Designing a nanobody against an Agenet domain-containing protein

The target is an Agenet domain-containing protein from fabids: MRFLKNQKVEVCSKEEGFAGSFYEATILNPLYINGNEVFYKVEYKNLLEENETEPLVENVPQNEIRPLPPPLSNESGFSVNELVDVFANDGWWFGRITGKRGSYFSVYFPTTCDHIEYHVSLLRPHQDWVEQKWISYK

The starting nanobody, numbered sequentially along its chain, is: QVQLQESGGGLVQPGGSLRLSCAASGSIQSILAMGWYRQAPGKQREPVAISFFLGGPRYAEPVKGRFTISRDNAQNKVYLQMNSLKPEDTAVYYCWLRRNRGRFESWGQGTQVTVSS

All structures and binding changes here are computed rather than measured, and reflect how a structure prediction model rates each variant's interface.

What happens when the starting nanobody takes S27R, L32Y, F53L and N100L? The set is predicted to weaken binding. Originally, binder Ser27 and Asn100 hydrogen-bond to target Glu52 and the Leu48 backbone, while binder Leu32 rests on target Phe18 and binder Phe53 on target Ala88, Asn89 and Trp93. The variant cannot be placed reliably, so no single edit can be blamed. The starting sequence remains the working design.

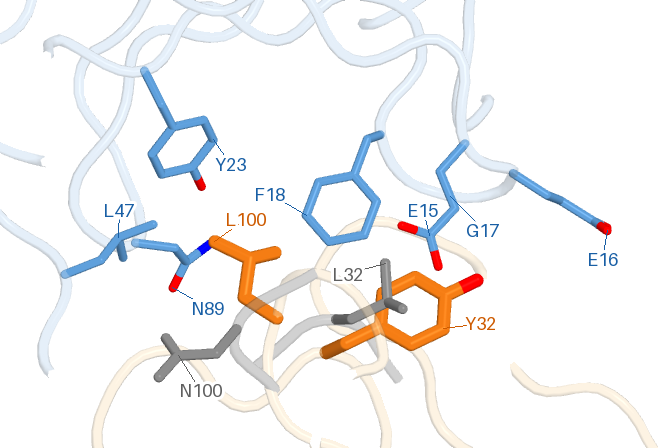
N100L and L32Y are shown near target Phe18, Tyr23 and Leu47, with old side chains gray, new ones orange and target residues blue. The close-ups each come from a single predicted structure, whose polar contacts are dashed; the text counts only contacts that most of the models share.

How do I31S, L32K, L54I and F104R fare? Computed binding goes down. The edits put positive charges where binder Leu32 meets target Phe18 and where binder Phe104 lies along target Glu49 and Glu50. They also reshape the side chain facing target Trp93 and Phe109. Disturbed packing is plausible, but the new arrangement is uncertain.

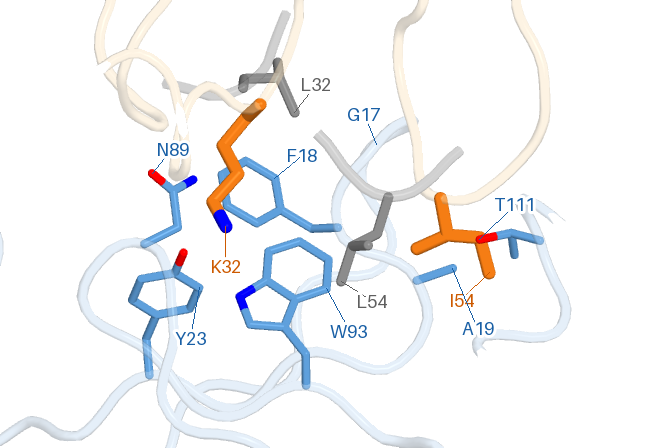
L54I and L32K are laid onto the earlier design's pose, near target Phe18 and Trp93.

What does G102H do in CDR3, the third binding loop? It is predicted to be neutral and is not kept. Binder Gly102 has no stable contact, whereas histidine hydrogen-bonds to target Glu15 and Glu58. Elsewhere, binder Phe104 reaches target Leu56, and binder Ser30 loses its bond to the target's Asn89 backbone. The gains and the loss may cancel.

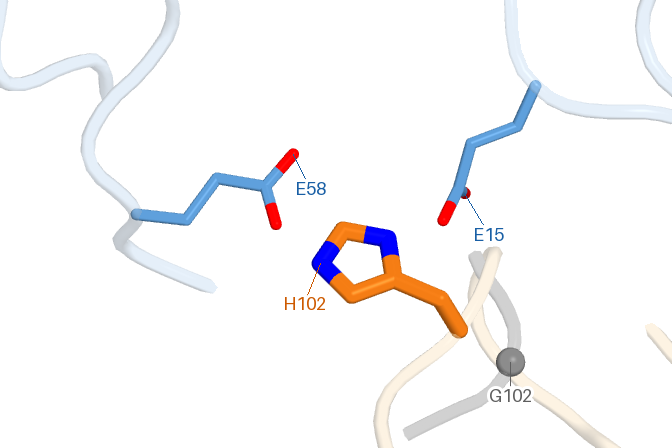
G102H is shown with target Glu15 and Glu58.

What follows from S30G, L32F, L54Q and G102M? Predicted affinity is lower. Glycine removes the hydroxyl of binder Ser30, a residue that hydrogen-bonds to target Asn89 and Asp90, and glutamine puts a polar group where leucine meets target Trp93 and Phe109. Either could matter, but there is no dependable model of the new contacts.

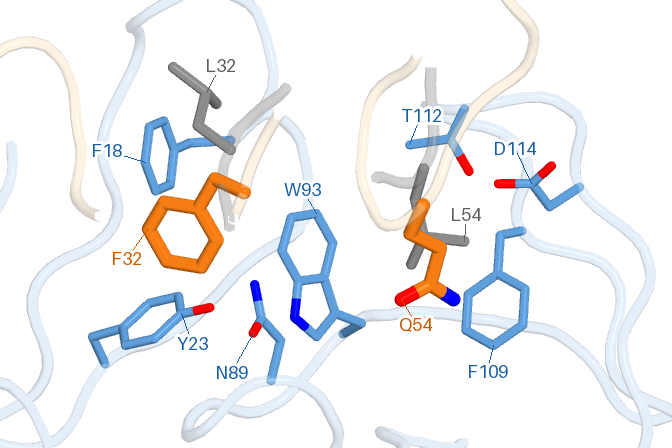
L54Q and L32F appear near target Phe18, Trp93 and Phe109.

How does the working design respond to Q29N, L54V, R58G and R103K? The modelled interface deteriorates. Binder Gln29 and Arg103 only graze the target, but Arg58 forms a salt bridge with target Glu16 that glycine cannot make. Valine also has less reach than leucine toward target Trp93 and Phe109. With the variant's placement unresolved, these are only possible causes.

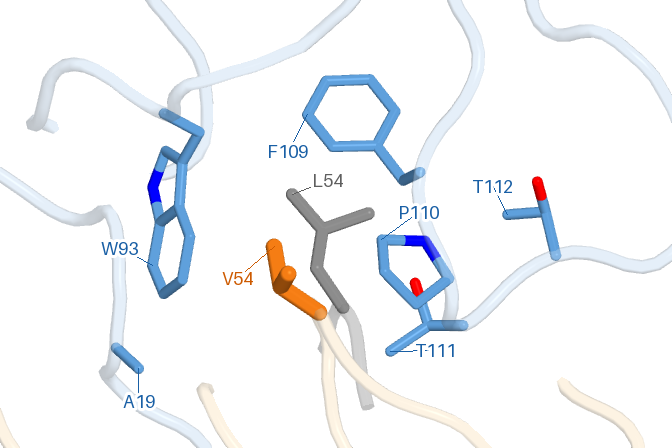
L54V is shown near target Trp93, Phe109 and Thr112.

What about Q29Y, F52H, F53L and R103K? Together they are predicted to be deleterious. Two neighboring phenylalanines in CDR2 are replaced: Phe52, which covers target Glu16 and Gly17, and Phe53, which lies against target Ala88, Asn89 and Trp93. Their broad nonpolar rings may suit these surfaces, though no trustworthy pose emerges to support this.

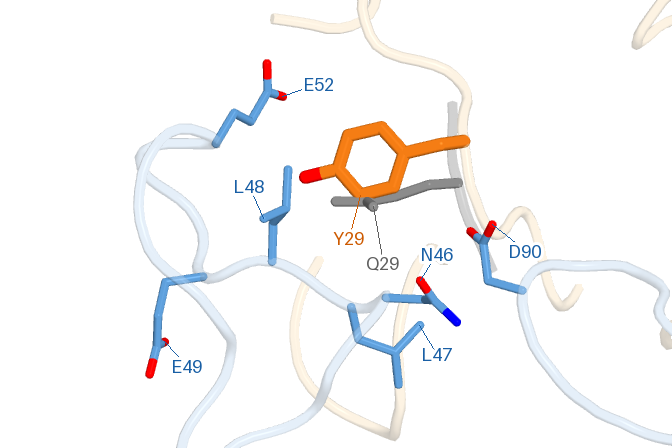
Q29Y is shown near target Leu48, Glu52 and Asp90.

What does L32N do by itself in CDR1? It is predicted to strengthen binding and enters the working design. Asparagine stays against target Phe18, as leucine does. The gains lie elsewhere: binder Arg98 hydrogen-bonds to the target's Glu16 backbone, and binder Phe104 reaches target Leu56. The smaller, polar side chain may let CDR3 settle more favorably.

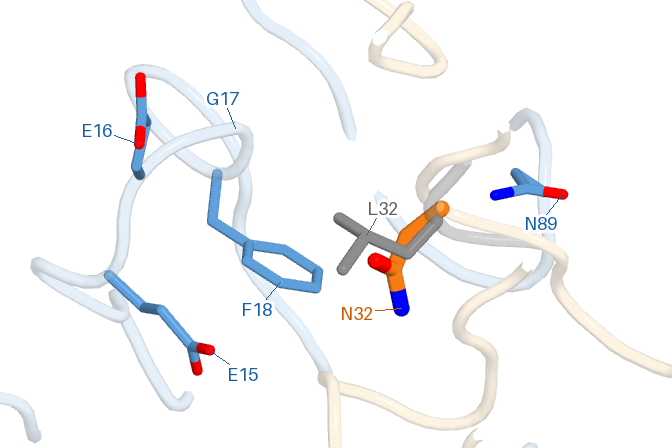
L32N is shown with target Glu16, Phe18 and Asn89.

With Asn32 in place, what comes of Q29M, N32M, F53S and R98K? Computed binding goes down sharply, and the complex has no clear arrangement. Besides replacing the new asparagine, the set removes the ring facing target Trp93. It also alters binder Arg98, which engages both target Glu15 and the Glu16 backbone, a job that lysine may do less well.

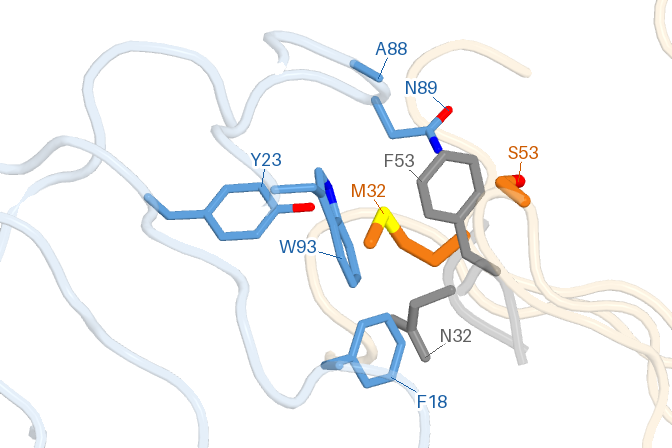
N32M and F53S appear near target Phe18, Ala88, Asn89 and Trp93.

What is the effect of N32V, L54W, R101M and F104M? Predicted affinity is much lower. Binder Arg101 sits among target Phe18, Tyr23, Tyr44 and Leu47 and pairs with target Glu58, a salt bridge methionine cannot form. Binder Asn32 is lost too, and position 54 becomes much bulkier. Without a reliable structure, these effects cannot be separated.

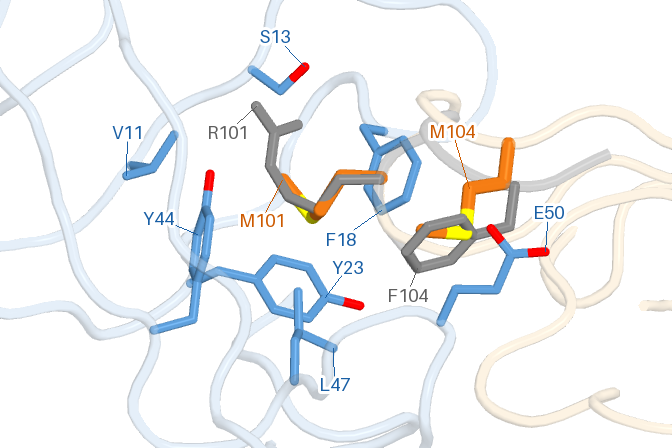
R101M and F104M appear near target Phe18, Tyr23, Tyr44 and Glu50.

Where do S27I, F53V, R103N and F104P lead? They are predicted to weaken binding greatly. In the working design, binder Arg103 lies against target Leu56, bonds to the Val57 backbone and pairs with Glu58. Asparagine lacks its reach and charge, and the other edits remove a hydroxyl and aromatic rings that contact the target. How the variant would sit is unclear.

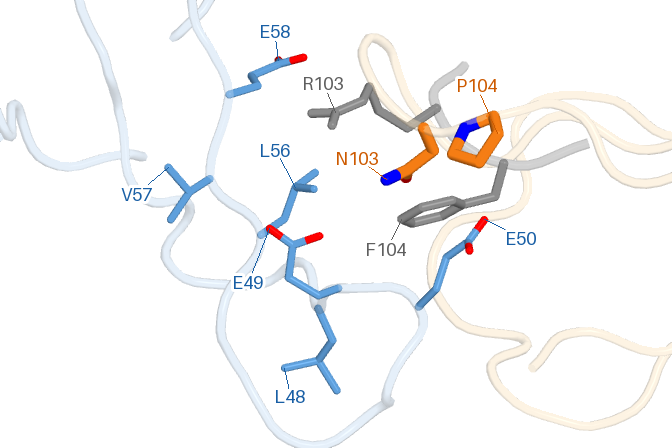
R103N and F104P appear near target Glu49, Glu50, Leu56 and Glu58.

How do S27H, Q29H, F52Q and N100Y play out? The modelled interface deteriorates. Binder Tyr100 gains packing against target Leu47 and Leu56 but gives up a hydrogen bond to the Leu48 backbone. Binder His27 touches target Glu52 without serine's hydrogen bond, and binder Gln52 only brushes target Gly17. Binder Arg101 gains salt bridges but sheds packing, while Arg98 loses its bridge to target Glu15. The losses apparently outweigh the gains.

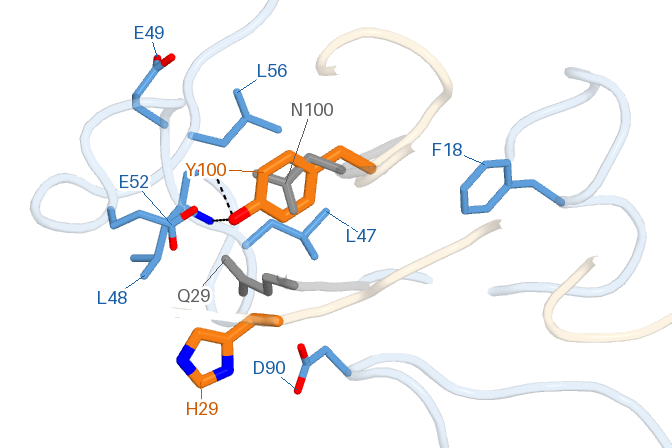
N100Y and Q29H appear near target Leu47, Leu48, Glu52 and Leu56.

What results from S30T, F53Y, L54D and R58D? The combination is predicted to be strongly deleterious. One aspartate replaces the leucine against target Trp93, Phe109 and Thr112, and the other replaces the arginine paired with target Glu16. Burying a charge and bringing like charges together are both usually costly, though the uncertain pose leaves this an inference.

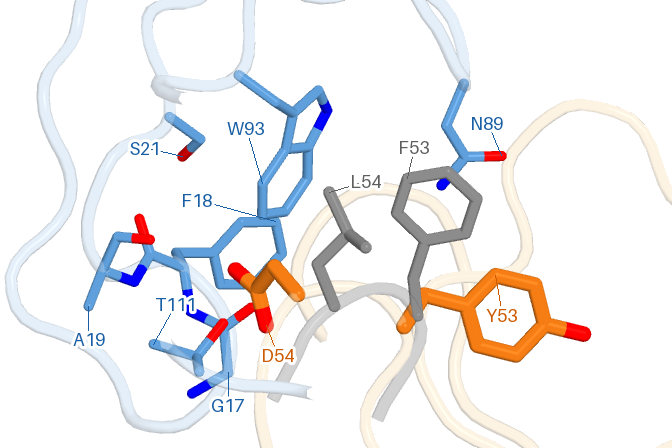
L54D and F53Y are laid onto the earlier design's pose, near target Asn89, Trp93 and Thr111.

What happens with L54M, G55A, R101G and G102R? Predicted affinity is much higher, and all four join the working design. Binder Met54 keeps leucine's contacts with target Trp93, Phe109 and Thr112, and its backbone gains a hydrogen bond to target Thr111. Binder Ala55 stays marginal. In CDR3, the arginine effectively moves along by one position: Gly101 gives up an extensive network, while Arg102 forms a salt bridge with target Glu15. The contacts alone do not explain so large a gain, and no one edit can be credited.

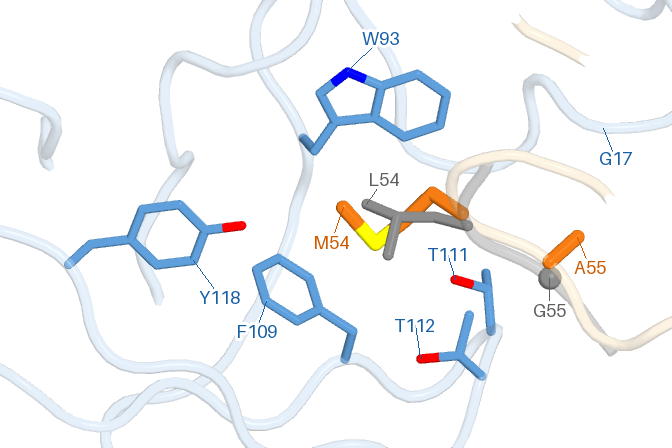
L54M and G55A appear near target Trp93, Phe109, Thr111 and Thr112.

How does this design take G56I, R99F, N100P and F104K? Computed binding goes up, and the whole set is carried forward. Binder Ile56 keeps the backbone hydrogen bond with target Thr111 and adds contact with Thr112. Binder Pro100 trades a bond to the target's Leu48 backbone for a seat against target Phe18, Tyr23 and Leu47, and binder Ile28 now engages target Leu48 and Glu52. The binder's Phe99 and Lys104 make little contact, and its Arg102 and Arg103 lose some. The new nonpolar packing may more than compensate.

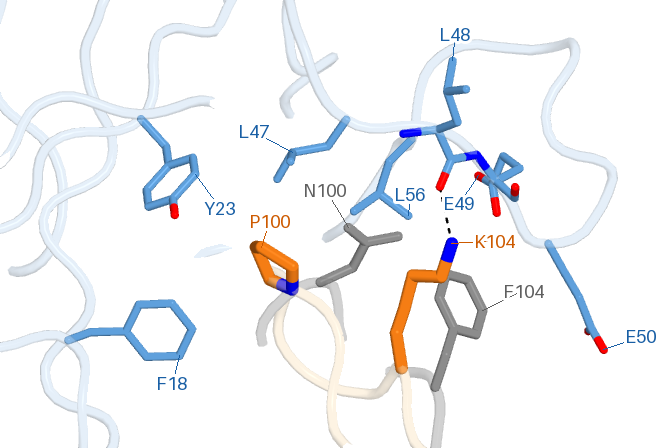
N100P and F104K appear near target Phe18, Tyr23, Leu47 and Glu49.

What does K104R change? Predicted affinity is about the same, so lysine stays. Where lysine only skims target Glu49 and Glu50, arginine bonds to the target's Leu48 backbone and leans on Leu56. Binder Ile28 loses its contact with target Leu48, however, which may offset the gain.

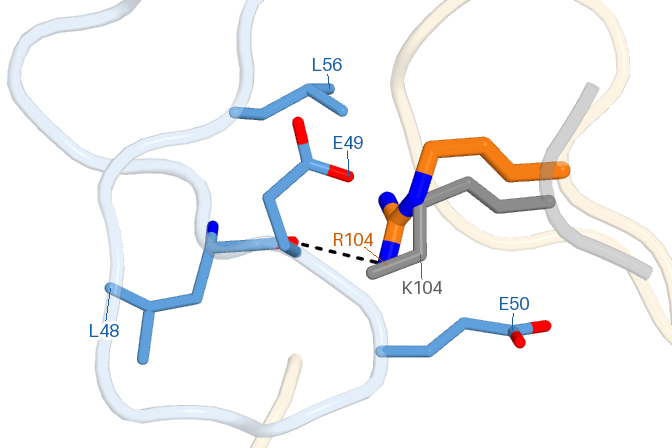
K104R is shown with target Leu48, Glu49, Glu50 and Leu56.

How does N32A fare? It is predicted to weaken binding markedly. Alanine still touches target Phe18, but binder Ile28 loses its packing against target Leu48 and Glu52, along with its backbone hydrogen bond to Glu52. Since leucine, asparagine and alanine all reach Phe18, asparagine's advantage may lie in how it supports the surrounding loops.

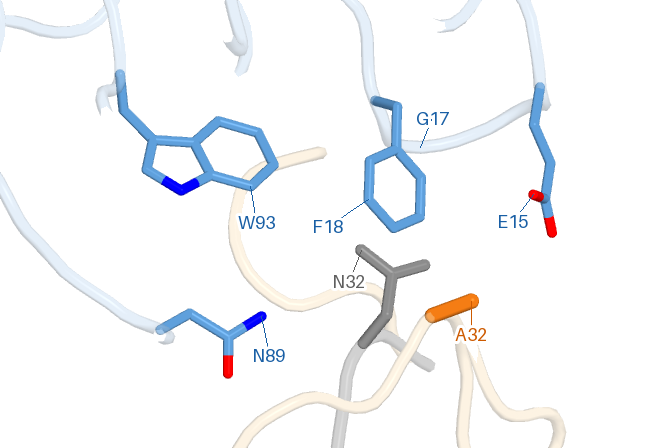
N32A is shown near target Phe18, Asn89 and Trp93.

What comes of S27H, Q29I, N32W and P100L? The modelled interface deteriorates severely, leaving no credible placement. The edits alter binder Ser27 and Gln29, which both contact target Glu52, and put larger side chains at positions 32 and 100, which both meet target Phe18. Crowding or a change in loop shape could be responsible.

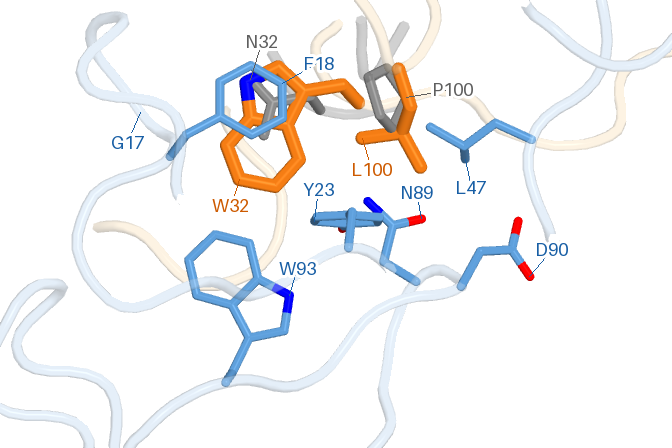
P100L and N32W appear near target Phe18, Tyr23 and Leu47.

What does R98H do in CDR3? Computed binding goes down. Arginine forms a salt bridge with target Glu15 and bonds to the Glu16 backbone, whereas the shorter, mostly uncharged histidine only hydrogen-bonds to Glu15. Binder Ile28 also loses its hold on target Leu48 and Glu52, although binder Ser27 gains packing against the latter. Both charge and reach probably matter here.

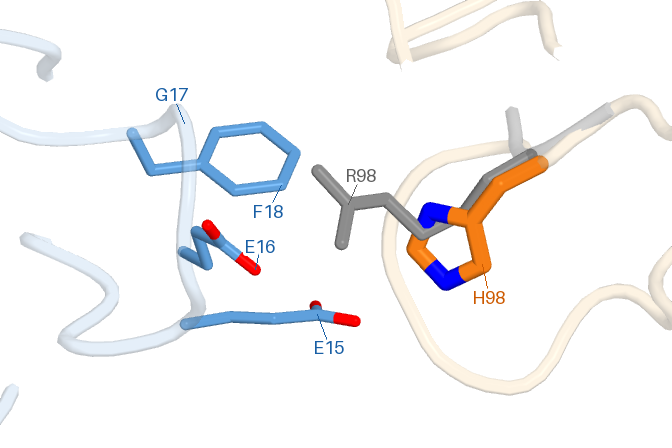
R98H is shown with target Glu15, Glu16, Gly17 and Phe18.

The best design overall carries L32N, L54M, G55A, G56I, R99F, N100P, R101G, G102R and F104K. Its interface is modelled with confidence, and its predicted affinity is much higher than that of the starting nanobody.

Its sequence is: QVQLQESGGGLVQPGGSLRLSCAASGSIQSINAMGWYRQAPGKQREPVAISFFMAIPRYAEPVKGRFTISRDNAQNKVYLQMNSLKPEDTAVYYCWLRFPGRRKESWGQGTQVTVSS

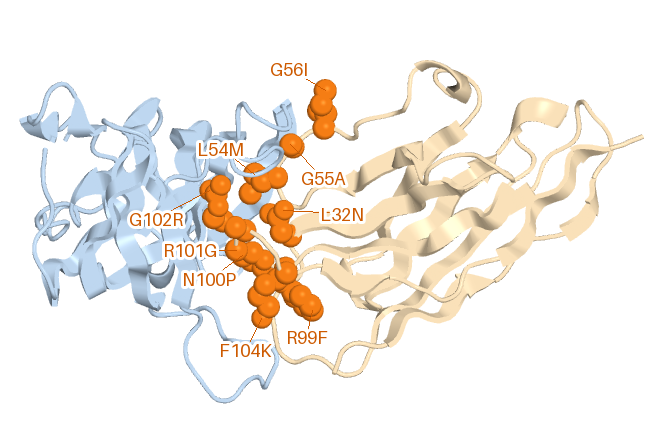
The whole final complex is shown with the target pale blue, the binder pale orange and side chains that differ from the start as orange spheres.

What does this target want from a binder? The predictions favor nonpolar side chains against its aromatic patches. Binder Phe53 and Met54 cover the region around target Trp93 and Phe109, and compact Pro100 meets target Phe18, Tyr23 and Leu47. Binder Phe52 lies over target Glu16 and Gly17, while the CDR2 backbone bonds to target Thr111. For the target's acidic residues, the predictions favor arginine: in the final model, binder Arg58, Arg98 and Arg102 pair with target Glu16, Glu15 and Glu64, respectively. In CDR1 they favor Asn32 beside target Phe18, small hydrogen-bonding serines at 27 and 30, and Ile28 and Gln29 against target Leu48 and Glu52.

Of these preferences, only Asn32 and Arg98 are backed by single edits, and the rest draw on contacts and grouped edits. The predictions argue against replacing those two residues, against sets that remove the CDR2 phenylalanines, and against placing acids at binder positions 54 and 58 together. Added contacts, as with His102 or Arg104, need not raise predicted affinity, so an edit is best judged by its effect across the whole interface.